# Reading an antibody interface on elongation factor 1-beta

A phenylalanine on a loop between two strands is the landmark of this site on elongation factor 1-beta from Thermoprotei. The binder is an antibody Fv.

Target: MGKLVVIIKVFPKDININLDNLVETIRKNLPSYYEIKKYEKVPIAFGLSALVLSITMPEDVKGGTEELENLIRNLGEVSEVNVEYVSRI

Starting design: VH: QVQLQETGGGLVQPGGSMKISCVTSGFTLSKYVMSWVRQSPGKGLEWVAEILIKQFGGTTYYAPSVKGRFTVSRDDSQNMVYLQMNNLRAEDTGIYYCAQWNIRRTAMDYWGQGTTVTVSS VL: DIVLTQTPLTLPVSPGQRATISCRASQSLSLWFGSYLNWYQQKPGQPPKLLVHAASKLASGVPARFSGSGSGTDFTLTIHPVEPEDFATYYCQQVGSDPYTFGGGTKLEIK

All structures and binding outcomes here are computed, not measured. Numbering runs sequentially along each chain. Binder residues are marked heavy or light, and unmarked residues are the target's. Each mutant is made from, and compared with, the best design so far: the incumbent.

## Mutant 1

Q: Could you tell me whether heavy I103L improves affinity?

A: Yes, predicted affinity improves, and this becomes the incumbent. In CDR-H3, isoleucine touches F11 and I44, while leucine touches only I44. The contacts do not explain the gain.

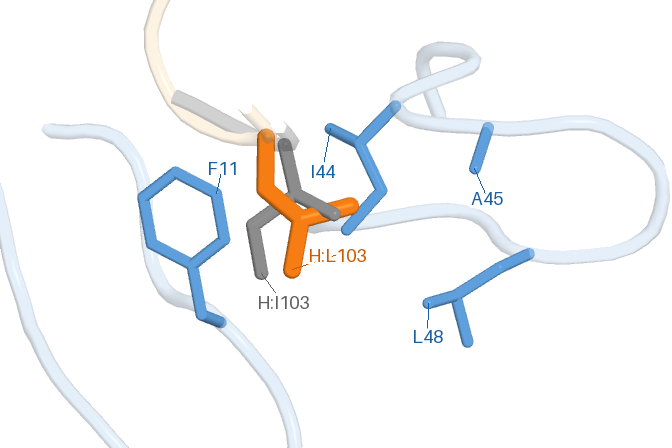
Heavy I103L near F11 and I44, with the old side chain gray, the new one orange and target residues blue. Here and below, any dashes link polar atoms that lie close in one sampled model; the discussion ignores those that don't recur across predictions.

## Mutant 2

Q: What verdict would you give heavy E50R/light Y100G?

A: Very unfavourable; predicted binding falls sharply, and no reliable complex emerges. Both original residues lie against F46 and hydrogen-bond to its backbone. Losing a ring while introducing a long, positive side chain may spoil that pocket.

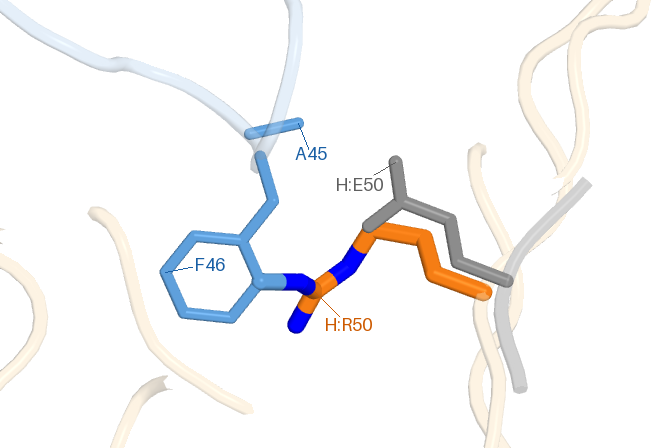
Heavy E50R beside A45 and F46.

## Mutant 3

Q: Does heavy F56V/light D98N help or harm binding?

A: It harms predicted binding badly. The CDR-H2 phenylalanine spans K13, D14, I15 and L48, but valine reaches only the last two and may be too short. Light N98 still touches F46, though its lost charge could also matter.

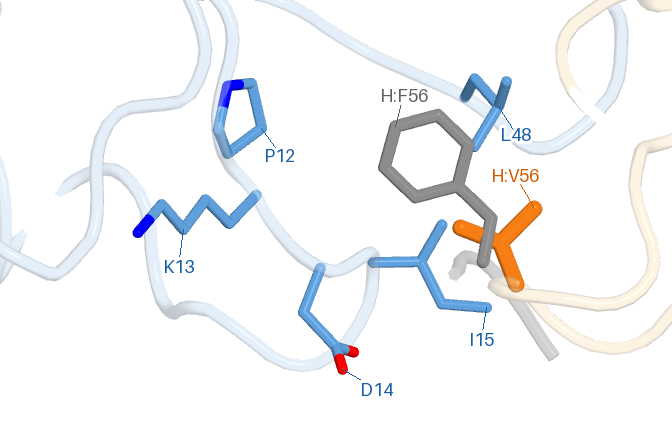
Heavy F56V near K13, D14, I15 and L48.

## Mutant 4

Q: Does heavy F56A/L103Y with light Y36F improve affinity?

A: No, predicted affinity drops steeply, and the model cannot place the binder with confidence. Alanine removes the ring covering K13 through I15 and L48, while tyrosine adds bulk by I44. Light 36, beside V42 and P43, loses only a hydroxyl. No single culprit is isolated.

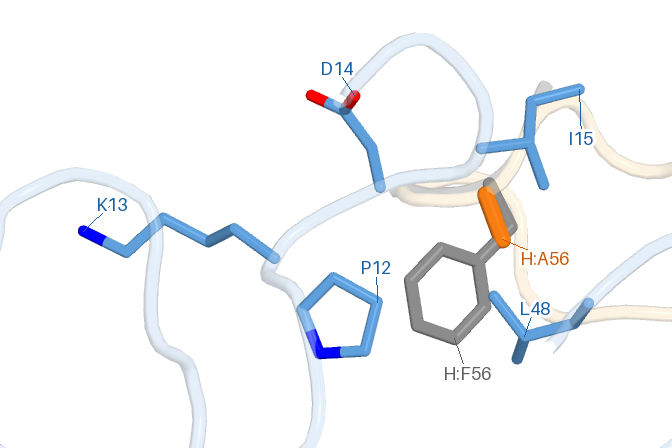
Heavy F56A near K13, D14, I15 and L48.

## Mutant 5

Q: What is your verdict on light L31K/P99L?

A: Favourable; predicted binding goes up, and both mutations are carried forward. In CDR-L1, light L31 touches only V42, whereas lysine extends along E40, V42 and P43. Its long stem and positive tip plausibly suit this partly greasy, partly acidic patch. Light 99 only grazes F46 either way.

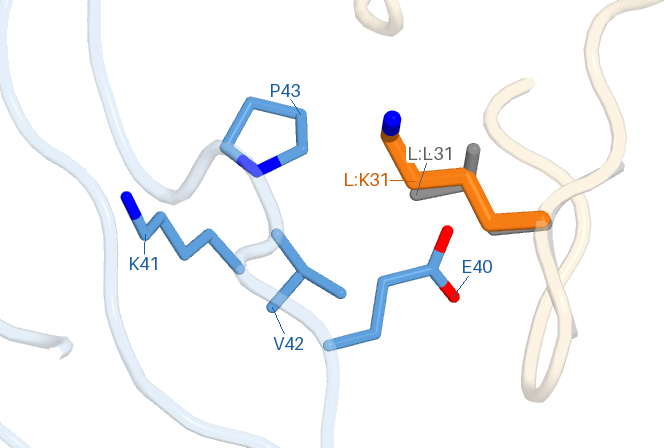
Light L31K alongside E40, V42 and P43.

## Mutant 6

Q: Tell me plainly whether heavy F56I/light Y36L helps or harms.

A: It harms predicted binding. Heavy I56 trades K13 for I15, and heavy Q55 loses its hydrogen bond to the K13 backbone. Light L36 keeps V42 but gives up P43, perhaps because a flat ring fits proline better.

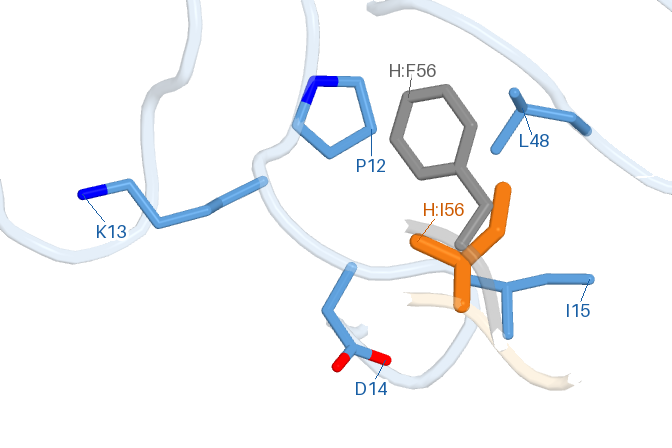
Heavy F56I near K13, D14, I15 and L48.

## Mutant 7

Q: Would heavy L103N/light K31E improve affinity?

A: No, predicted affinity drops a long way. Heavy N103 still meets I44, but light E31 gives up lysine's contacts and puts a negative charge near E40. Light W32 also loses its backbone hydrogen bond to E40. Repulsion is the likeliest cause.

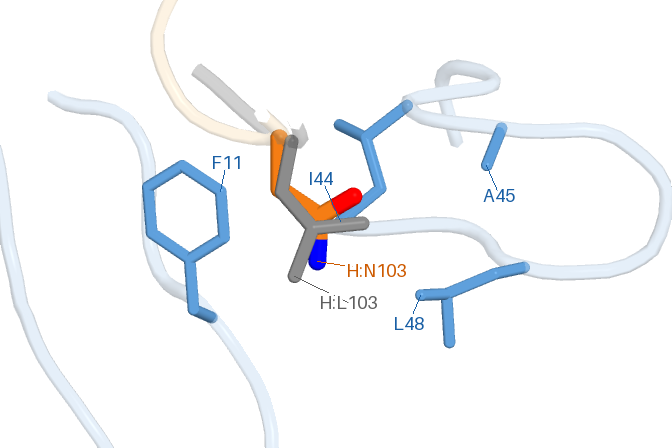
Heavy L103N near F11 and I44.

## Mutant 8

Q: How would you judge heavy E50G/R104K with light G96N/Y100W?

A: Neutral; predicted binding is about flat, and the incumbent stays. Heavy K104 keeps the E80 salt bridge but loses the hydrogen bond to N82. Heavy G50 and light W100 forfeit the hydrogen bonds to F46's backbone. Packing may compensate: the tryptophan covers A45 and F46, and heavy V33 and heavy L52 now meet F46. Light 96 still just skims P43.

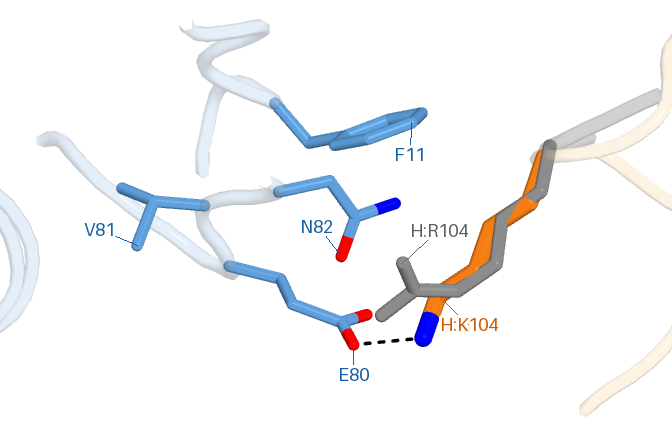
Heavy R104K near F11, E80 and N82.

## Mutant 9

Q: Does heavy W101Y with light K31N/W32F/G96Y help or harm?

A: It harms predicted binding greatly. Light W32 spreads over I7, K38, E40, V52, L53 and S54, while phenylalanine retains only K38 and the backbone bond to E40. Light N31 hydrogen-bonds to E40 but leaves V42 and P43. Heavy Y101 and light Y96 change little, so lost CDR-L1 coverage is the probable cost.

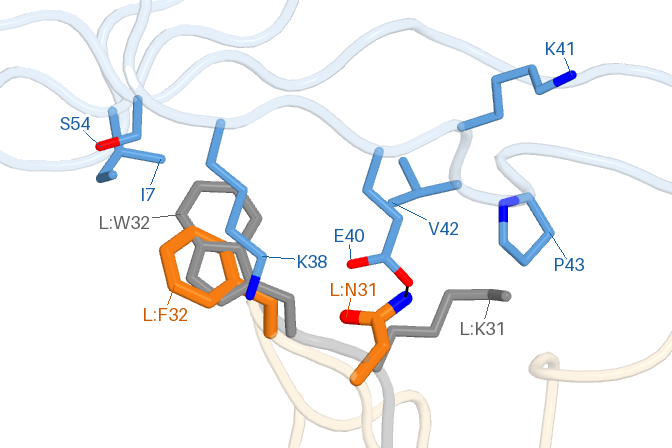
Light W32F/K31N near I7, K38, E40 and V42.

## Mutant 10

Q: Can you say whether heavy T106W with light Y36I/V95I improves affinity?

A: No, predicted affinity is much lower. Heavy W106 adds K9, V42 and V52 to threonine's contact with I44. However, light I36 and light I95 make no lasting contact, and light K31 loses E40 and V42. The tryptophan may crowd its neighbours, or the light 36 ring may be missed.

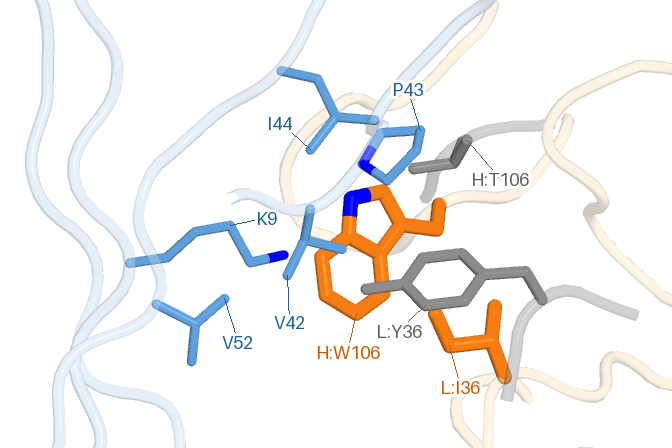
Heavy T106W and light Y36I near K9, V42, P43 and I44.

## Mutant 11

Q: What verdict would you give heavy G58S with light S35N/Y36F/G96L?

A: Favourable; predicted binding rises, making this the incumbent. Light F36 holds V42 and P43 without a hydroxyl, and in CDR-L3, light L96 rests on P43, which glycine hardly reaches. Heavy 58 and light 35 stay off the target. Extra nonpolar packing is a plausible, though not isolated, cause.

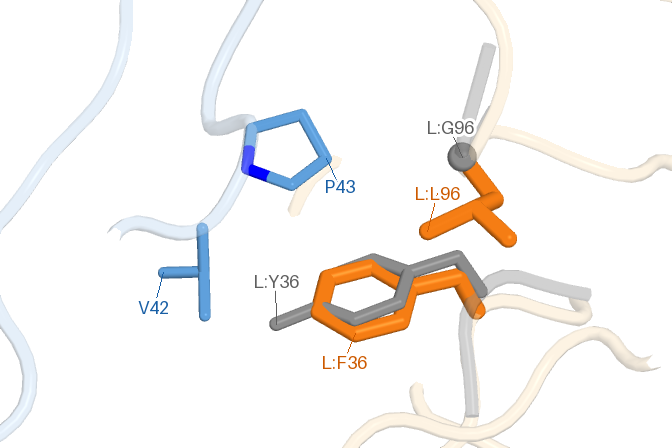
Light Y36F/G96L beside V42 and P43.

## Mutant 12

Q: Is heavy W101R/L103I with light K31R/F36Y a help or a harm?

A: A serious harm to predicted binding. Heavy R101 keeps the hydrogen bond to I44's backbone but loses tryptophan's packing on I44 and A45. Light R31 forms a salt bridge with E40, as the incumbent's lysine does, yet leaves V42 and P43. Light Y36 loses P43, and heavy I103 regains F11. Polar bonds apparently cannot replace the packing.

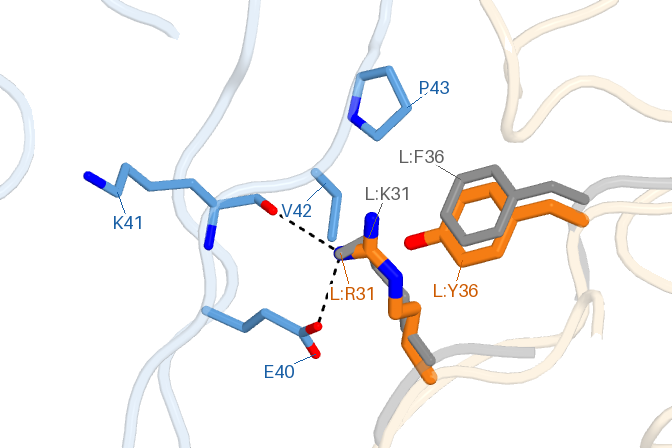
Light K31R/F36Y near E40, V42 and P43.

## Mutant 13

Q: Does light K31Q/Y100R raise affinity?

A: No, predicted affinity falls heavily. Light Q31 loses the salt bridge and all steady contact. Light R100 merely brushes A45 and F46, without tyrosine's packing or hydrogen bond. Weakening two separate patches probably explains the drop.

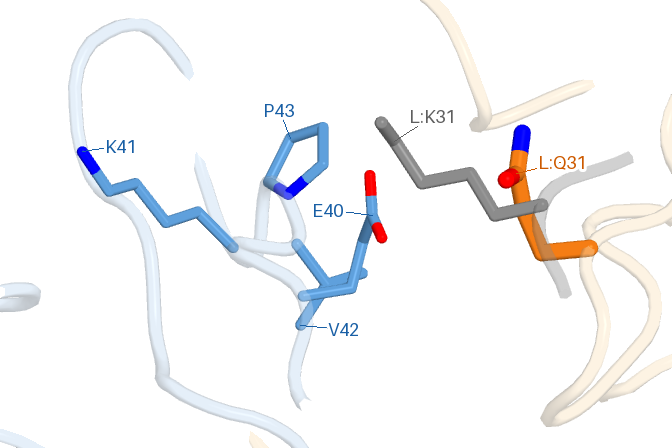
Light K31Q near E40, V42 and P43.

## Mutant 14

Q: What do you make of heavy L103R/T106V?

A: Neutral; predicted binding barely moves, so the incumbent stands. Both positions touch I44 before and after. Arginine's stem can presumably stand in for leucine, and valine is close to threonine in shape.

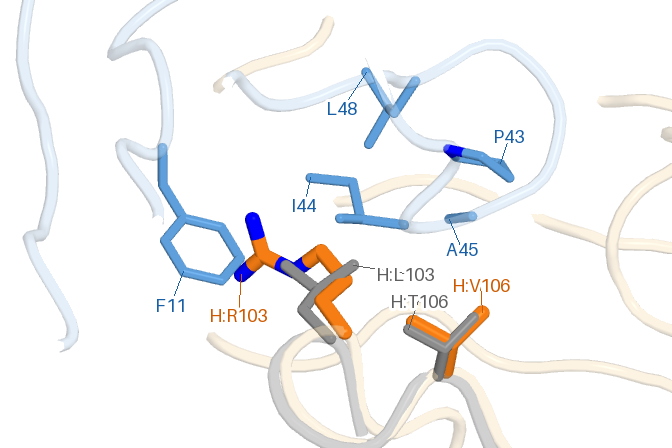
Heavy L103R/T106V around I44.

## Mutant 15

Q: Tell me whether heavy F56M/R105K with light F36Y helps or harms.

A: It helps predicted binding and becomes the incumbent. Heavy M56 keeps phenylalanine's contacts with D14, I15 and L48, and heavy T59 now reaches I15. Light Y36 keeps V42 and P43, and heavy 105 remains off the target. A long, flexible methionine may fit better than a short or branched residue, but the credit cannot be divided.

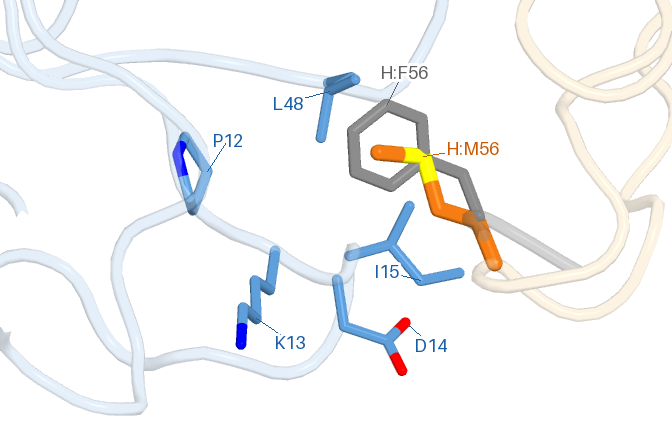
Heavy F56M near D14, I15 and L48.

## Mutant 16

Q: Would heavy L52R with light F33S/D98G/L99F improve affinity?

A: No, predicted affinity drops sharply, with no trustworthy binding geometry. Serine removes the light F33 ring from I7, V52 and E84. Glycine removes the light D98 side chain, which sits by F46 and the G47 backbone. Heavy 52 and light 99 grow larger at the fringe of F46. Any of these could contribute.

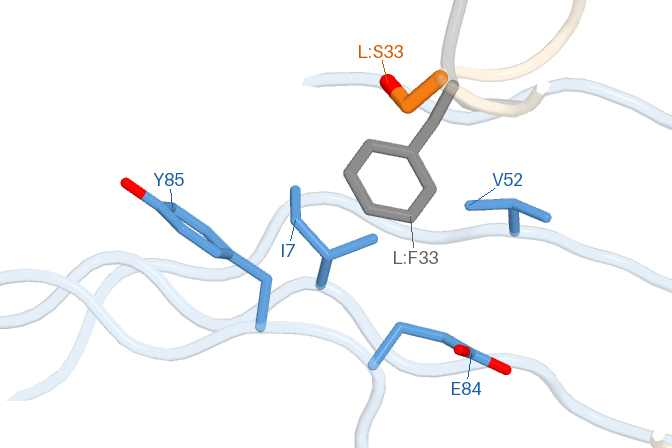
Light F33S, laid onto the earlier design's pose, near I7, V52 and E84.

## What the target wants

The best design is mutant 15, predicted to bind far better than the start, with a confidently modelled interface. It carries heavy F56M/G58S/I103L/R105K and light L31K/S35N/G96L/P99L.

Final design: VH: QVQLQETGGGLVQPGGSMKISCVTSGFTLSKYVMSWVRQSPGKGLEWVAEILIKQMGSTTYYAPSVKGRFTVSRDDSQNMVYLQMNNLRAEDTGIYYCAQWNLRKTAMDYWGQGTTVTVSS VL: DIVLTQTPLTLPVSPGQRATISCRASQSLSKWFGNYLNWYQQKPGQPPKLLVHAASKLASGVPARFSGSGSGTDFTLTIHPVEPEDFATYYCQQVLSDLYTFGGGTKLEIK

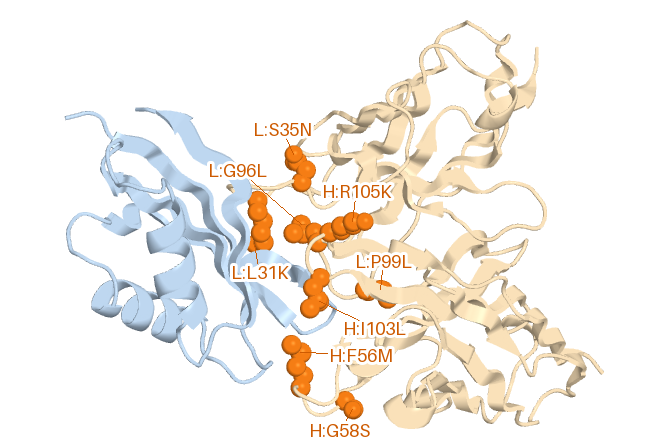
The final complex, with the target pale blue, the binder pale orange and side chains that differ from the start as orange spheres.

The predictions favour enclosing F46 with aromatics: heavy W47, heavy Y61 and a large ring at light 100. Along the strands, they favour heavy W101 on I44 and A45, light W32 and light F33 over I7 and V52, and tyrosine or phenylalanine at light 36, with light L96, against P43.

Around this core, they favour lysine at light 31 by E40, a positive residue at heavy 104 by E80, and a long hydrophobic residue at heavy 56 by I15 and L48. Heavy 103 prefers leucine to isoleucine but appears tolerant.

They disfavour negative charge near E40, short or branched residues at heavy 56, and stripping rings from the core. Most of these mutations come in groups, so the individual preferences remain inferences.